The starting design is a 126-residue nanobody, modelled against the C-CAP/cofactor C-like domain of TBCC domain-containing protein 1 from Xenopus laevis.

Target sequence: PHTHRMVVMSQISKQTLAKSSKTLVDARVKIHRCSDCYIYLLSPLRSVTVEKCQNCTIILGPVQTVLHIQMCYNVKIIAVCQRLSLLSTTNCTFHILTPTRPLFYCGNQGAVLAPFHIRYSMLEDHMAQTGL

Starting nanobody: QVQLVESGGGLVQAGGSLRLSCAASGRISSINIMGWYRQAPGKQRELVAAITANGIKFYGDFVKGRFTISRGNAKNTVYLQMNSLSVEDTAVYYCAASRPPDPDDDNLSVSSMNYWGQGTQVTVSS

Computed backbone of the complex, before any changes:
Amino acid sequence: PHTHRMVVMSQISKQTLAKSSKTLVDARVKIHRCSDCYIYLLSPLRSVTVEKCQNCTIILGPVQTVLHIQMCYNVKIIAVCQRLSLLSTTNCTFHILTPTRPLFYCGNQGAVLAPFHIRYSMLEDHMAQTGL
Amino acid sequence: QVQLVESGGGLVQAGGSLRLSCAASGRISSINIMGWYRQAPGKQRELVAAITANGIKFYGDFVKGRFTISRGNAKNTVYLQMNSLSVEDTAVYYCAASRPPDPDDDNLSVSSMNYWGQGTQVTVSS
């Protein structure tokens, strides 16, 4: 099909959520207005947008196209991705493995880039599936 | 109607290893997630590791590859192998289990765990 499944996680607070089902494979994901959450999406993903989140830790399977973060405060992201894109982030930490240069748009303050340090059992297989 | 019993905690020197065990009994066929959570004094209980019925494993970001969760042959036992321990790992470690209503929808929040063990103390000395 020409369209990829859209998965939206919105307005969640104080939860630790994990998804690894096959329905998440190659999905377009939006994580929106979440606070004080730990979110694990351990599948190969098409793209991910994280917007208006605060005090969250987000751990992703490989992101085939773009991992975009905008309007986030005190968020930690751990992922392999083709491209990292940042807009208006504050005090966010990015543990990223990426073959391209990160894109810093306007409004970023206190962004930290750090080594990718997470393992999960299917990680290498998921990297192969996404060409990363 | 599920009981969880932890074992394997104790005192260990920094850099050392421990293996925790959790045995489940009762109506265990409905459990989809088992895991380990820890609570240090003055801190909130936090996820250390969880394993689904399908064998998919999740780890807290502080684990950094040092710990491994595994399931025993009969699926009623989970283990946590903890290597390269530091003083910051000192806590009470709790086994927990959950029966999520949708098998594709895993919630690992402390509040979502249906069953808890009594906890086992792990103390790491410098």
């Amino acid at each position: 099909p020409h369209t990829h499944r859209m998965v939206v996680m919105s307005q969640i607070s104080k939860q630790t959520l994990a998804k690894s089902s096959k329905t998440l494979v190659d999905a377009r994901v939006k994580i929106h207005r979440c606070s004080d959450c730990y979110i694990y999406l351990l599948s190969p993903l098409r793209s991910v947008t994280v917007e208006k989140c605060q005090n969250c830790t987000i751990i992703l399977g490989p992101v085939q196209t773009v991992l975009h973060i905008q309007m986030c405060y005190n968020v930690k992201i751990i992922a392999v991705c083709q491209r990292l894109s940042l807009l208006s982030t504050t005090n966010c930490t990015f543990h990223i493995l990426t073959p391209t240069r990160p894109l810093f748009y306007c409004g970023n303050q206190g962004a930290v880039l750090a080594p990718f340090h997470i393992r999960y059992s299917m990680l290498e297989d998921h990297m192969a599936q996404t060409g990363l | 109607q599920v009981q969880l019993v932890e074992s394997g905690g104790g005192l260990v020197q920094a850099g050392g290893s421990l293996r925790l065990s959790c045995a489940a009994s009762g109506r265990i066929s409905s459990i989809n997630i088992m895991g380990w959570y820890r609570q240090a004094p003055g801190k909130q209980r936090e996820l250390v590791a969880a394993i689904t019925a399908n064998g998919i494993k999740f780890y807290g970001d502080f684990v950094k590859g040092r710990f491994t969760i595994s399931r025993g042959n009969a699926k009623n036992t989970v283990y946590l192998q903890m290597n390269s321990l530091s003083v910051e790992d000192t806590a009470v470690y709790y086994c927990a289990a959950s029966r999520p209503p949708d098998p594709d929808d895993d919630n690992l929040s402390v509040s979502s765990m249906n069953y808890w063990g009594q906890g086992t103390q792990v103390t790491v000395s410098s």

The nanobody's CDR3 runs along a target strand, with binder D106 pairing backbone to backbone with target A18, and binder L108 and S109 with target T16. Nearby, binder D105 forms a salt bridge with target K19, and binder N107 hydrogen-bonds to target Q15. In CDR2, F58 rests on target A18, Y40 and L42. From the framework, L47 touches target Y40 and D61 makes a salt bridge with target K76.

All structures and binding effects here come from calculation, not experiment. Residues are numbered sequentially along each chain, without an antibody scheme. Each mutant is built on and compared with the reference, meaning the best design so far.

The D106F edit in CDR3 gives a slight predicted gain. Like the aspartate, phenylalanine lies against target A18 and keeps the backbone hydrogen bond to it, while binder D105 now also packs against target K19. A nonpolar side chain may be a better neighbour for alanine's methyl group than a carboxylate is. This mutant becomes the reference.

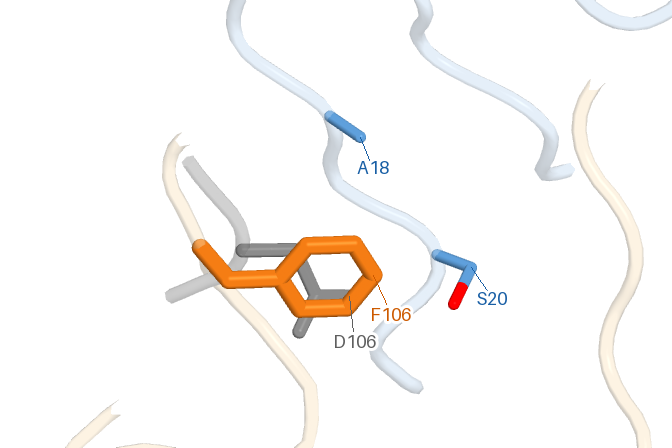
D106F is shown with the old side chain in gray, the new one in orange, and target A18 and S20 in blue. Throughout, dashed lines are the polar contacts of just the one model drawn; the text follows the consensus of the predictions, so the two can differ.

With F58L in CDR2, computed binding goes up sharply. Leucine keeps the contacts with target Y40 and L42 but no longer reaches A18. Next door, binder K57 gains packing and backbone hydrogen bonds with target S121. The smaller side chain probably lets CDR2 settle against that target loop, which would more than repay the lost contact. The edit is carried forward.

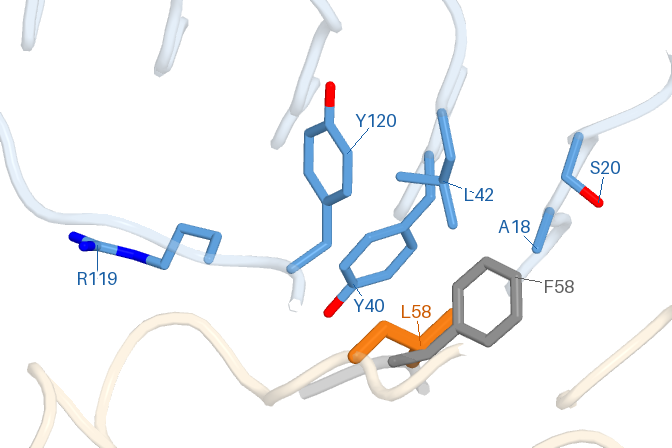
F58L is shown among target A18, S20, Y40, L42, R119 and Y120.

N107Y, in CDR3, causes a large predicted loss. The asparagine hydrogen-bonds to target Q15 and lies against target L17. The mutant cannot be placed reliably on the target, so its contacts are unknown, but a bulky ring plausibly fails to fit where the short amide does. N107 stays.

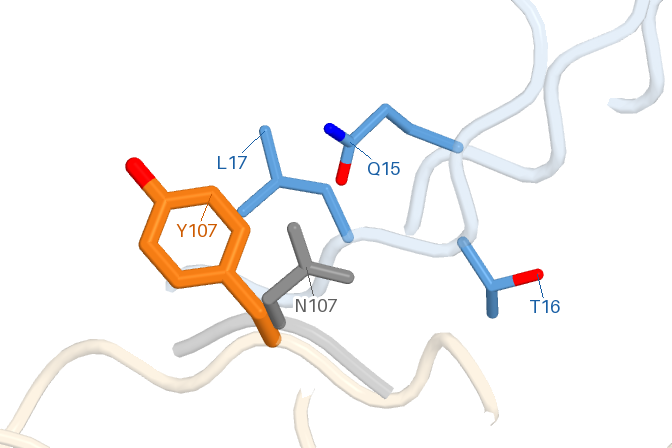
N107Y is shown beside target Q15, T16 and L17.

Predicted affinity is essentially unchanged by D105E, which lengthens a CDR3 acid by one carbon. Glutamate preserves the salt bridge and packing with target K19. Some contacts elsewhere drop out, including the backbone pairing of binder D104 with target S21 and of binder S109 with target T16, at no evident net cost. The reference keeps its aspartate.

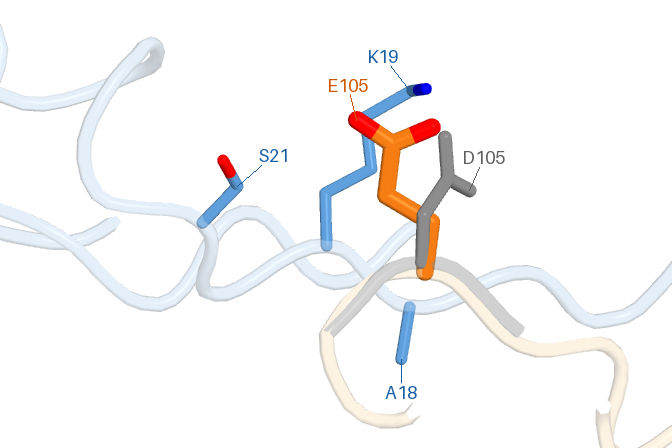
D105E is shown with target A18, K19 and S21.

When the same position becomes nonpolar in D105L, computed binding goes down steeply. Leucine still touches target K19 but cannot form the salt bridge, and binder K57 loses its hold on target S121. Since either acid serves and leucine does not, the negative charge appears to matter more than the exact shape. The edit is dropped.

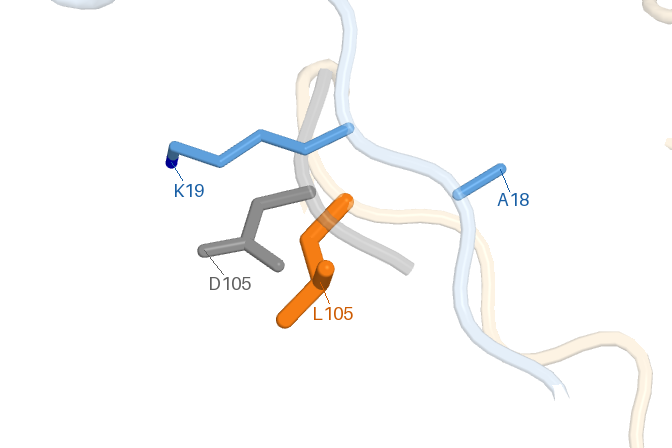
D105L is shown next to target A18 and K19.

L108F enlarges a hydrophobic side chain in CDR3, and predicted affinity decreases greatly. In the reference, leucine sits against target T16 while their backbones hydrogen-bond. The mutant yields no trustworthy bound arrangement, so a poor fit of the rigid ring is only a guess. Leucine is retained.

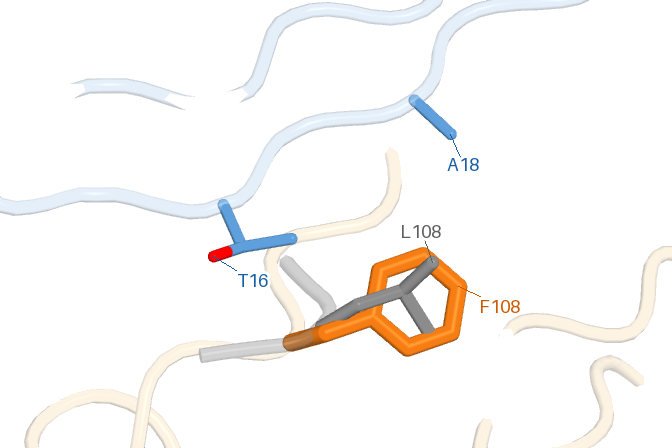
L108F is shown with target T16 and A18.

The F106L mutant leaves computed binding about level. Leucine keeps the backbone bond to target A18 but loses the packing there. Binder D104 shifts toward target S20, giving up its backbone bond to S21, and binder S109 gains a hydrogen bond to target Q15. These exchanges seem to balance, suggesting that an aromatic ring is not essential here. F106 remains in the reference.

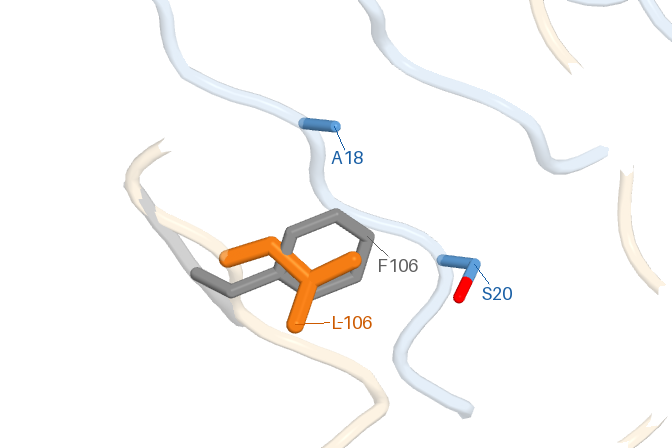
F106L is shown beside target A18 and S20.

A large predicted loss follows from L108Q. Glutamine puts a polar amide where leucine meets target T16, and the resulting complex is too uncertain for its contacts to be read. Together with the phenylalanine result, this suggests that the site prefers a side chain that is both nonpolar and moderate in size. The reference is unchanged.

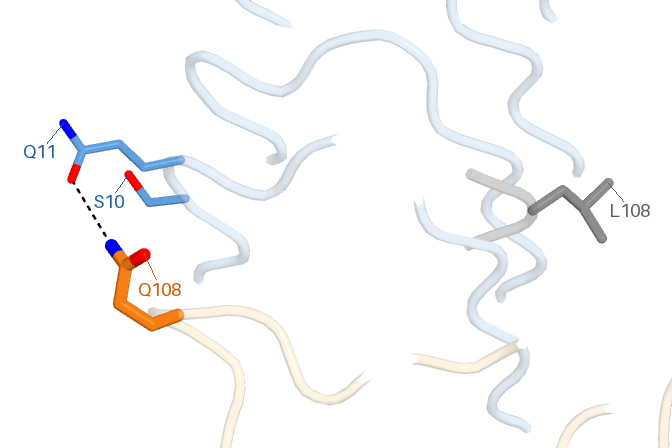
L108Q is shown near target S10 and Q11, with the old binder superimposed on the new pose.

D104N removes a charge from CDR3 and brings no appreciable predicted gain or loss. Asparagine maintains the backbone bonds to target S20 and S21 and the packing on S21, and adds a hydrogen bond to S20. Unlike its neighbour D105, this binder residue seems to work mainly through its backbone, with little need for a charge. The edit is not adopted.

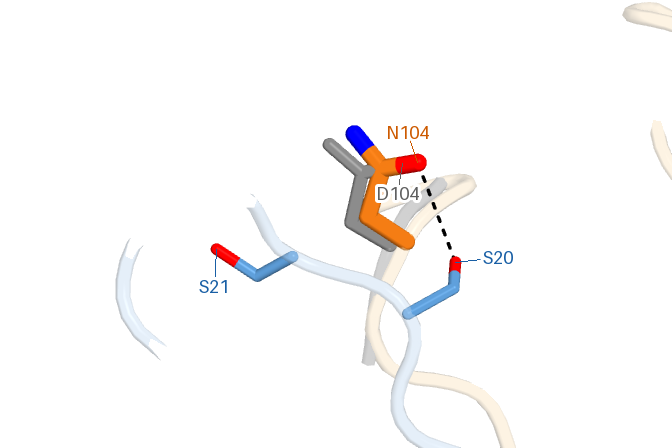
D104N is shown with target S20 and S21.

Predicted affinity decreases with L58Y, which returns a ring to this CDR2 position. Tyrosine touches target A18 as well as Y40 and L42, and hydrogen-bonds to target S20, yet binder K57 loses its contacts with target S121. Those contacts are also absent with phenylalanine here, supporting the idea that a ring holds the adjacent backbone away from the target loop. A residue can thus gain contacts at its neighbour's expense. L58 stays.

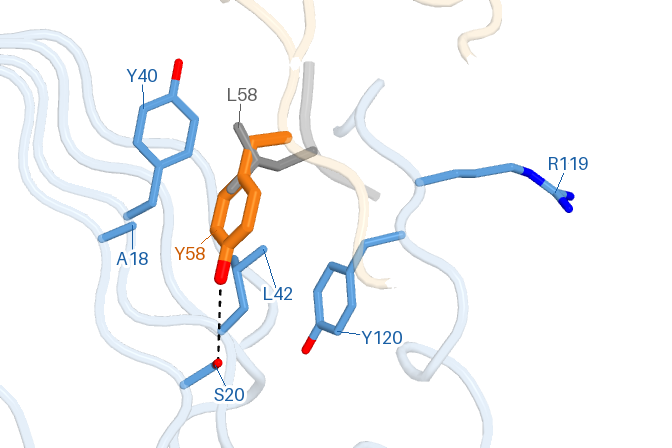
L58Y is shown among target A18, S20, Y40, L42, R119 and Y120.

After G55H in CDR2, computed binding hardly moves. Glycine only grazes target S121, and histidine does no more. The position appears to lie at the rim of the interface, where a side chain has room but little to engage. The reference keeps glycine.

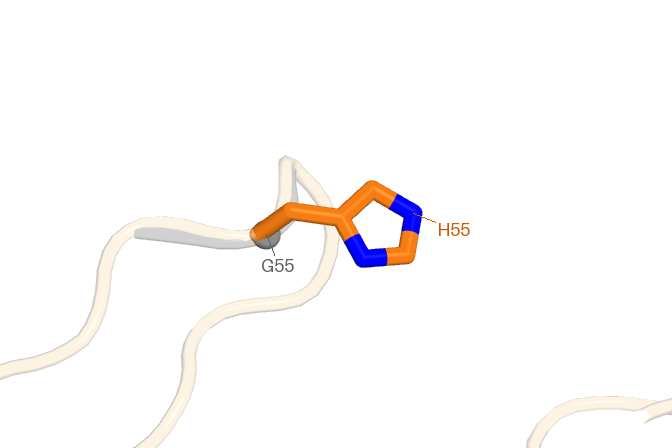
G55H is shown alone, as no target residue is close enough to draw.

The CDR3 edit S109Y sends computed binding far down. Serine hydrogen-bonds to the backbone of target T16 through both its own backbone and its hydroxyl, whereas tyrosine merely brushes target K14, Q15 and T16. Binder K57 also lets go of target S121, and new contacts elsewhere do not compensate. Tyrosine's hydroxyl probably sits too far out, on too large a group, to stand in for serine's. The mutant is set aside.

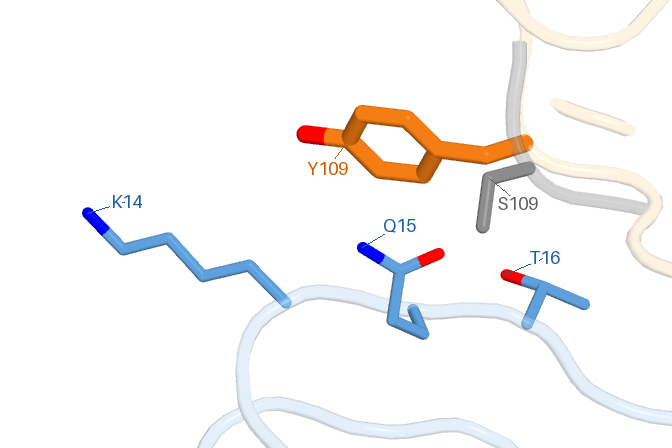
S109Y is shown beside target K14, Q15 and T16.

I56S, in CDR2, leaves predicted affinity about where it was. Isoleucine makes only glancing contact with target S20, L42 and S121, and serine only with S121. Backbone pairing of binder K57 and Y59 with the target loop is lost, while binder D61, D104 and S109 gain hydrogen bonds, which may offset it. Isoleucine stays.

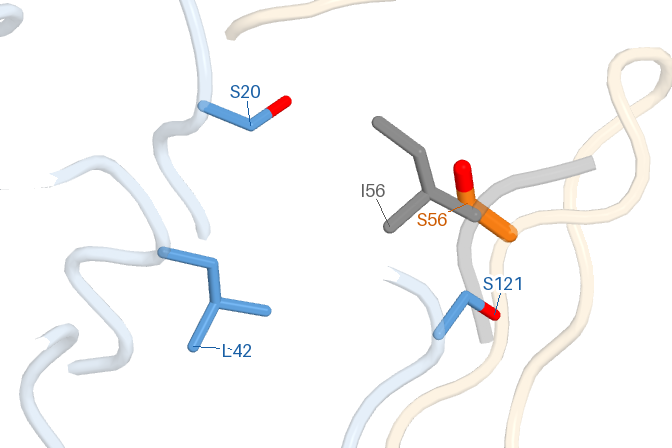
I56S is shown with target S20, L42 and S121.

F106V in CDR3 produces a predicted gain. Valine makes the same backbone bond and packing with target A18 as phenylalanine, and over in CDR2, I56 now rests against target Y120 and M122. The local contacts alone do not explain the result. Valine branches at its beta carbon and favors an extended backbone, so it may suit this strand-like pairing better than aspartate, phenylalanine or leucine. The reference now carries L58 and V106.

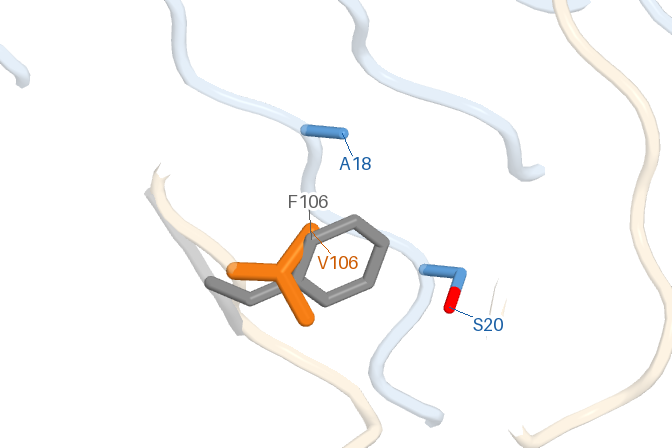
F106V is shown next to target A18 and S20.

Computed binding goes down with Y59V in CDR2. Valine retains the backbone hydrogen bond to target Y40 but loses the backbone pairing with target R119, and binder I56 comes away from target Y120 and M122. Although the tyrosine bonds through its main chain, its ring may help hold this stretch of CDR2 in position. Y59 is kept.

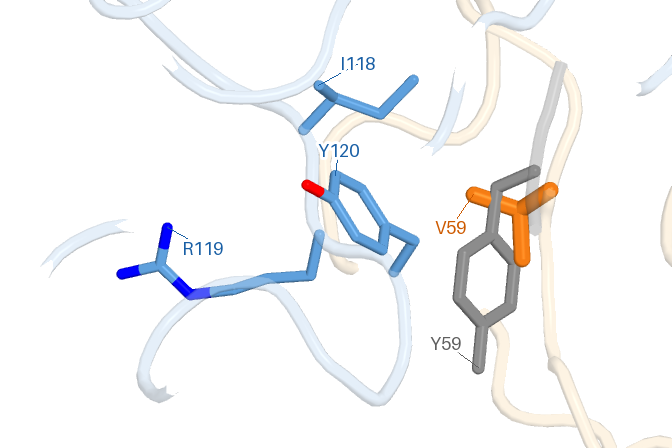
Y59V is shown with target I118, R119 and Y120.

For I56Q, predicted affinity holds roughly steady. Isoleucine lies against target Y120 and M122, while glutamine lies against target L42 and M122 and hydrogen-bonds to S121 and the M122 backbone. Polar groups must give up water to make such bonds, which may be why they bring no net benefit. As with serine, the position looks tolerant, and the reference stands.

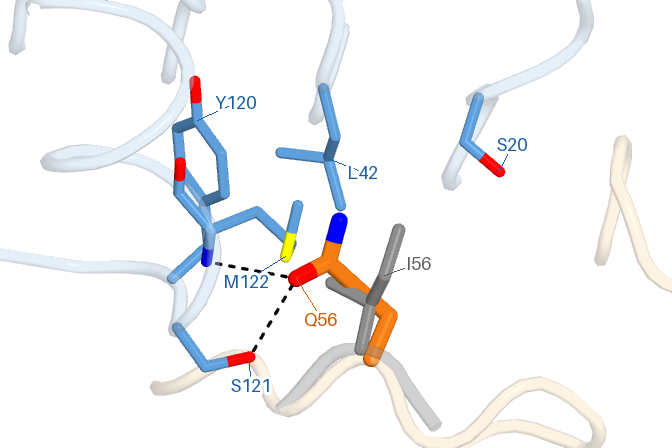
I56Q is shown among target S20, L42, Y120, S121 and M122.

The S109N mutant shows a predicted loss. Asparagine hydrogen-bonds to the backbone of target K14 and T16 and touches Q15, but serine's main-chain pairing with T16 is gone. Tyrosine loses that pairing too, so a small side chain may be what lets the two backbones approach closely. Serine remains.

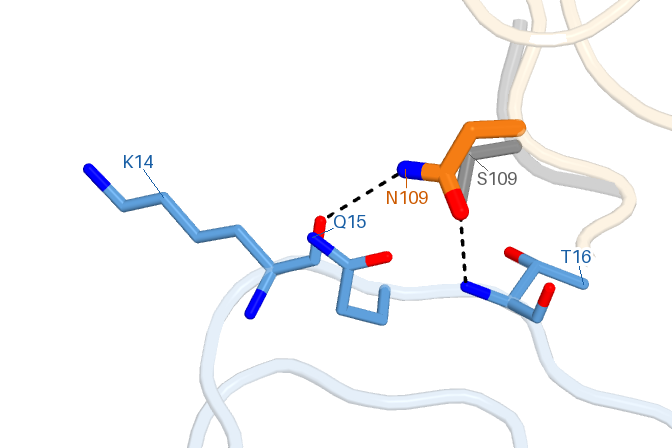
S109N is shown beside target K14, Q15 and T16.

L108F, now made on the reference containing V106, decreases predicted affinity sharply. This time the contacts can be read: phenylalanine keeps leucine's backbone bond and packing with target T16 and also reaches target A18. However, binder I56 leaves target Y120 and M122, and binder K57 loses its backbone pairing with target S121. The extra bulk may shift the nanobody enough to loosen CDR2. The edit is discarded.

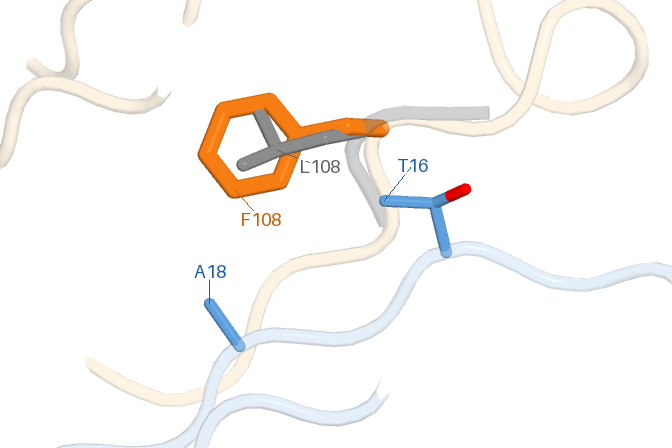
L108F in the V106 design is shown with target T16 and A18.

The best design overall differs from the start by F58L and D106V. It shows a large predicted gain over the starting nanobody, and its interface is modelled with confidence.

Final nanobody: QVQLVESGGGLVQAGGSLRLSCAASGRISSINIMGWYRQAPGKQRELVAAITANGIKLYGDFVKGRFTISRGNAKNTVYLQMNSLSVEDTAVYYCAASRPPDPDDVNLSVSSMNYWGQGTQVTVSS

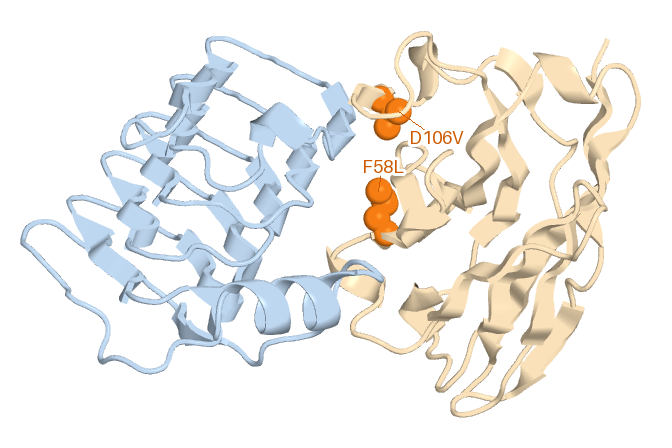
The whole final complex is shown with the target in pale blue, the binder in pale orange, and side chains that differ from the start as orange spheres.

Against this target, the predictions favor a binder that pairs its backbone with two regions at once: CDR3 positions 104 to 109 along target T16 to S21, and CDR2 positions 57 and 59 with target S121 and R119. Framework L47 and D61 add contacts with target Y40 and K76, though no mutant tests their contribution.

In CDR3, the preferred side chains are an acid at 105 facing target K19, a compact, beta-branched valine at 106 on target A18, asparagine at 107 by target Q15, and a medium-sized aliphatic leucine at 108 and small serine at 109 along target T16. In CDR2, they are leucine at 58 against target Y40 and tyrosine at 59. Binder positions 55, 56 and 104 tolerate the edits tried.

The predictions argue against removing the charge at binder position 105, placing rings at 58, 107, 108 or 109, putting an amide at 108 or 109, and trimming 59 to valine. Above all, they favor side chains that leave both stretches of backbone seated on the target over larger ones that add contacts of their own.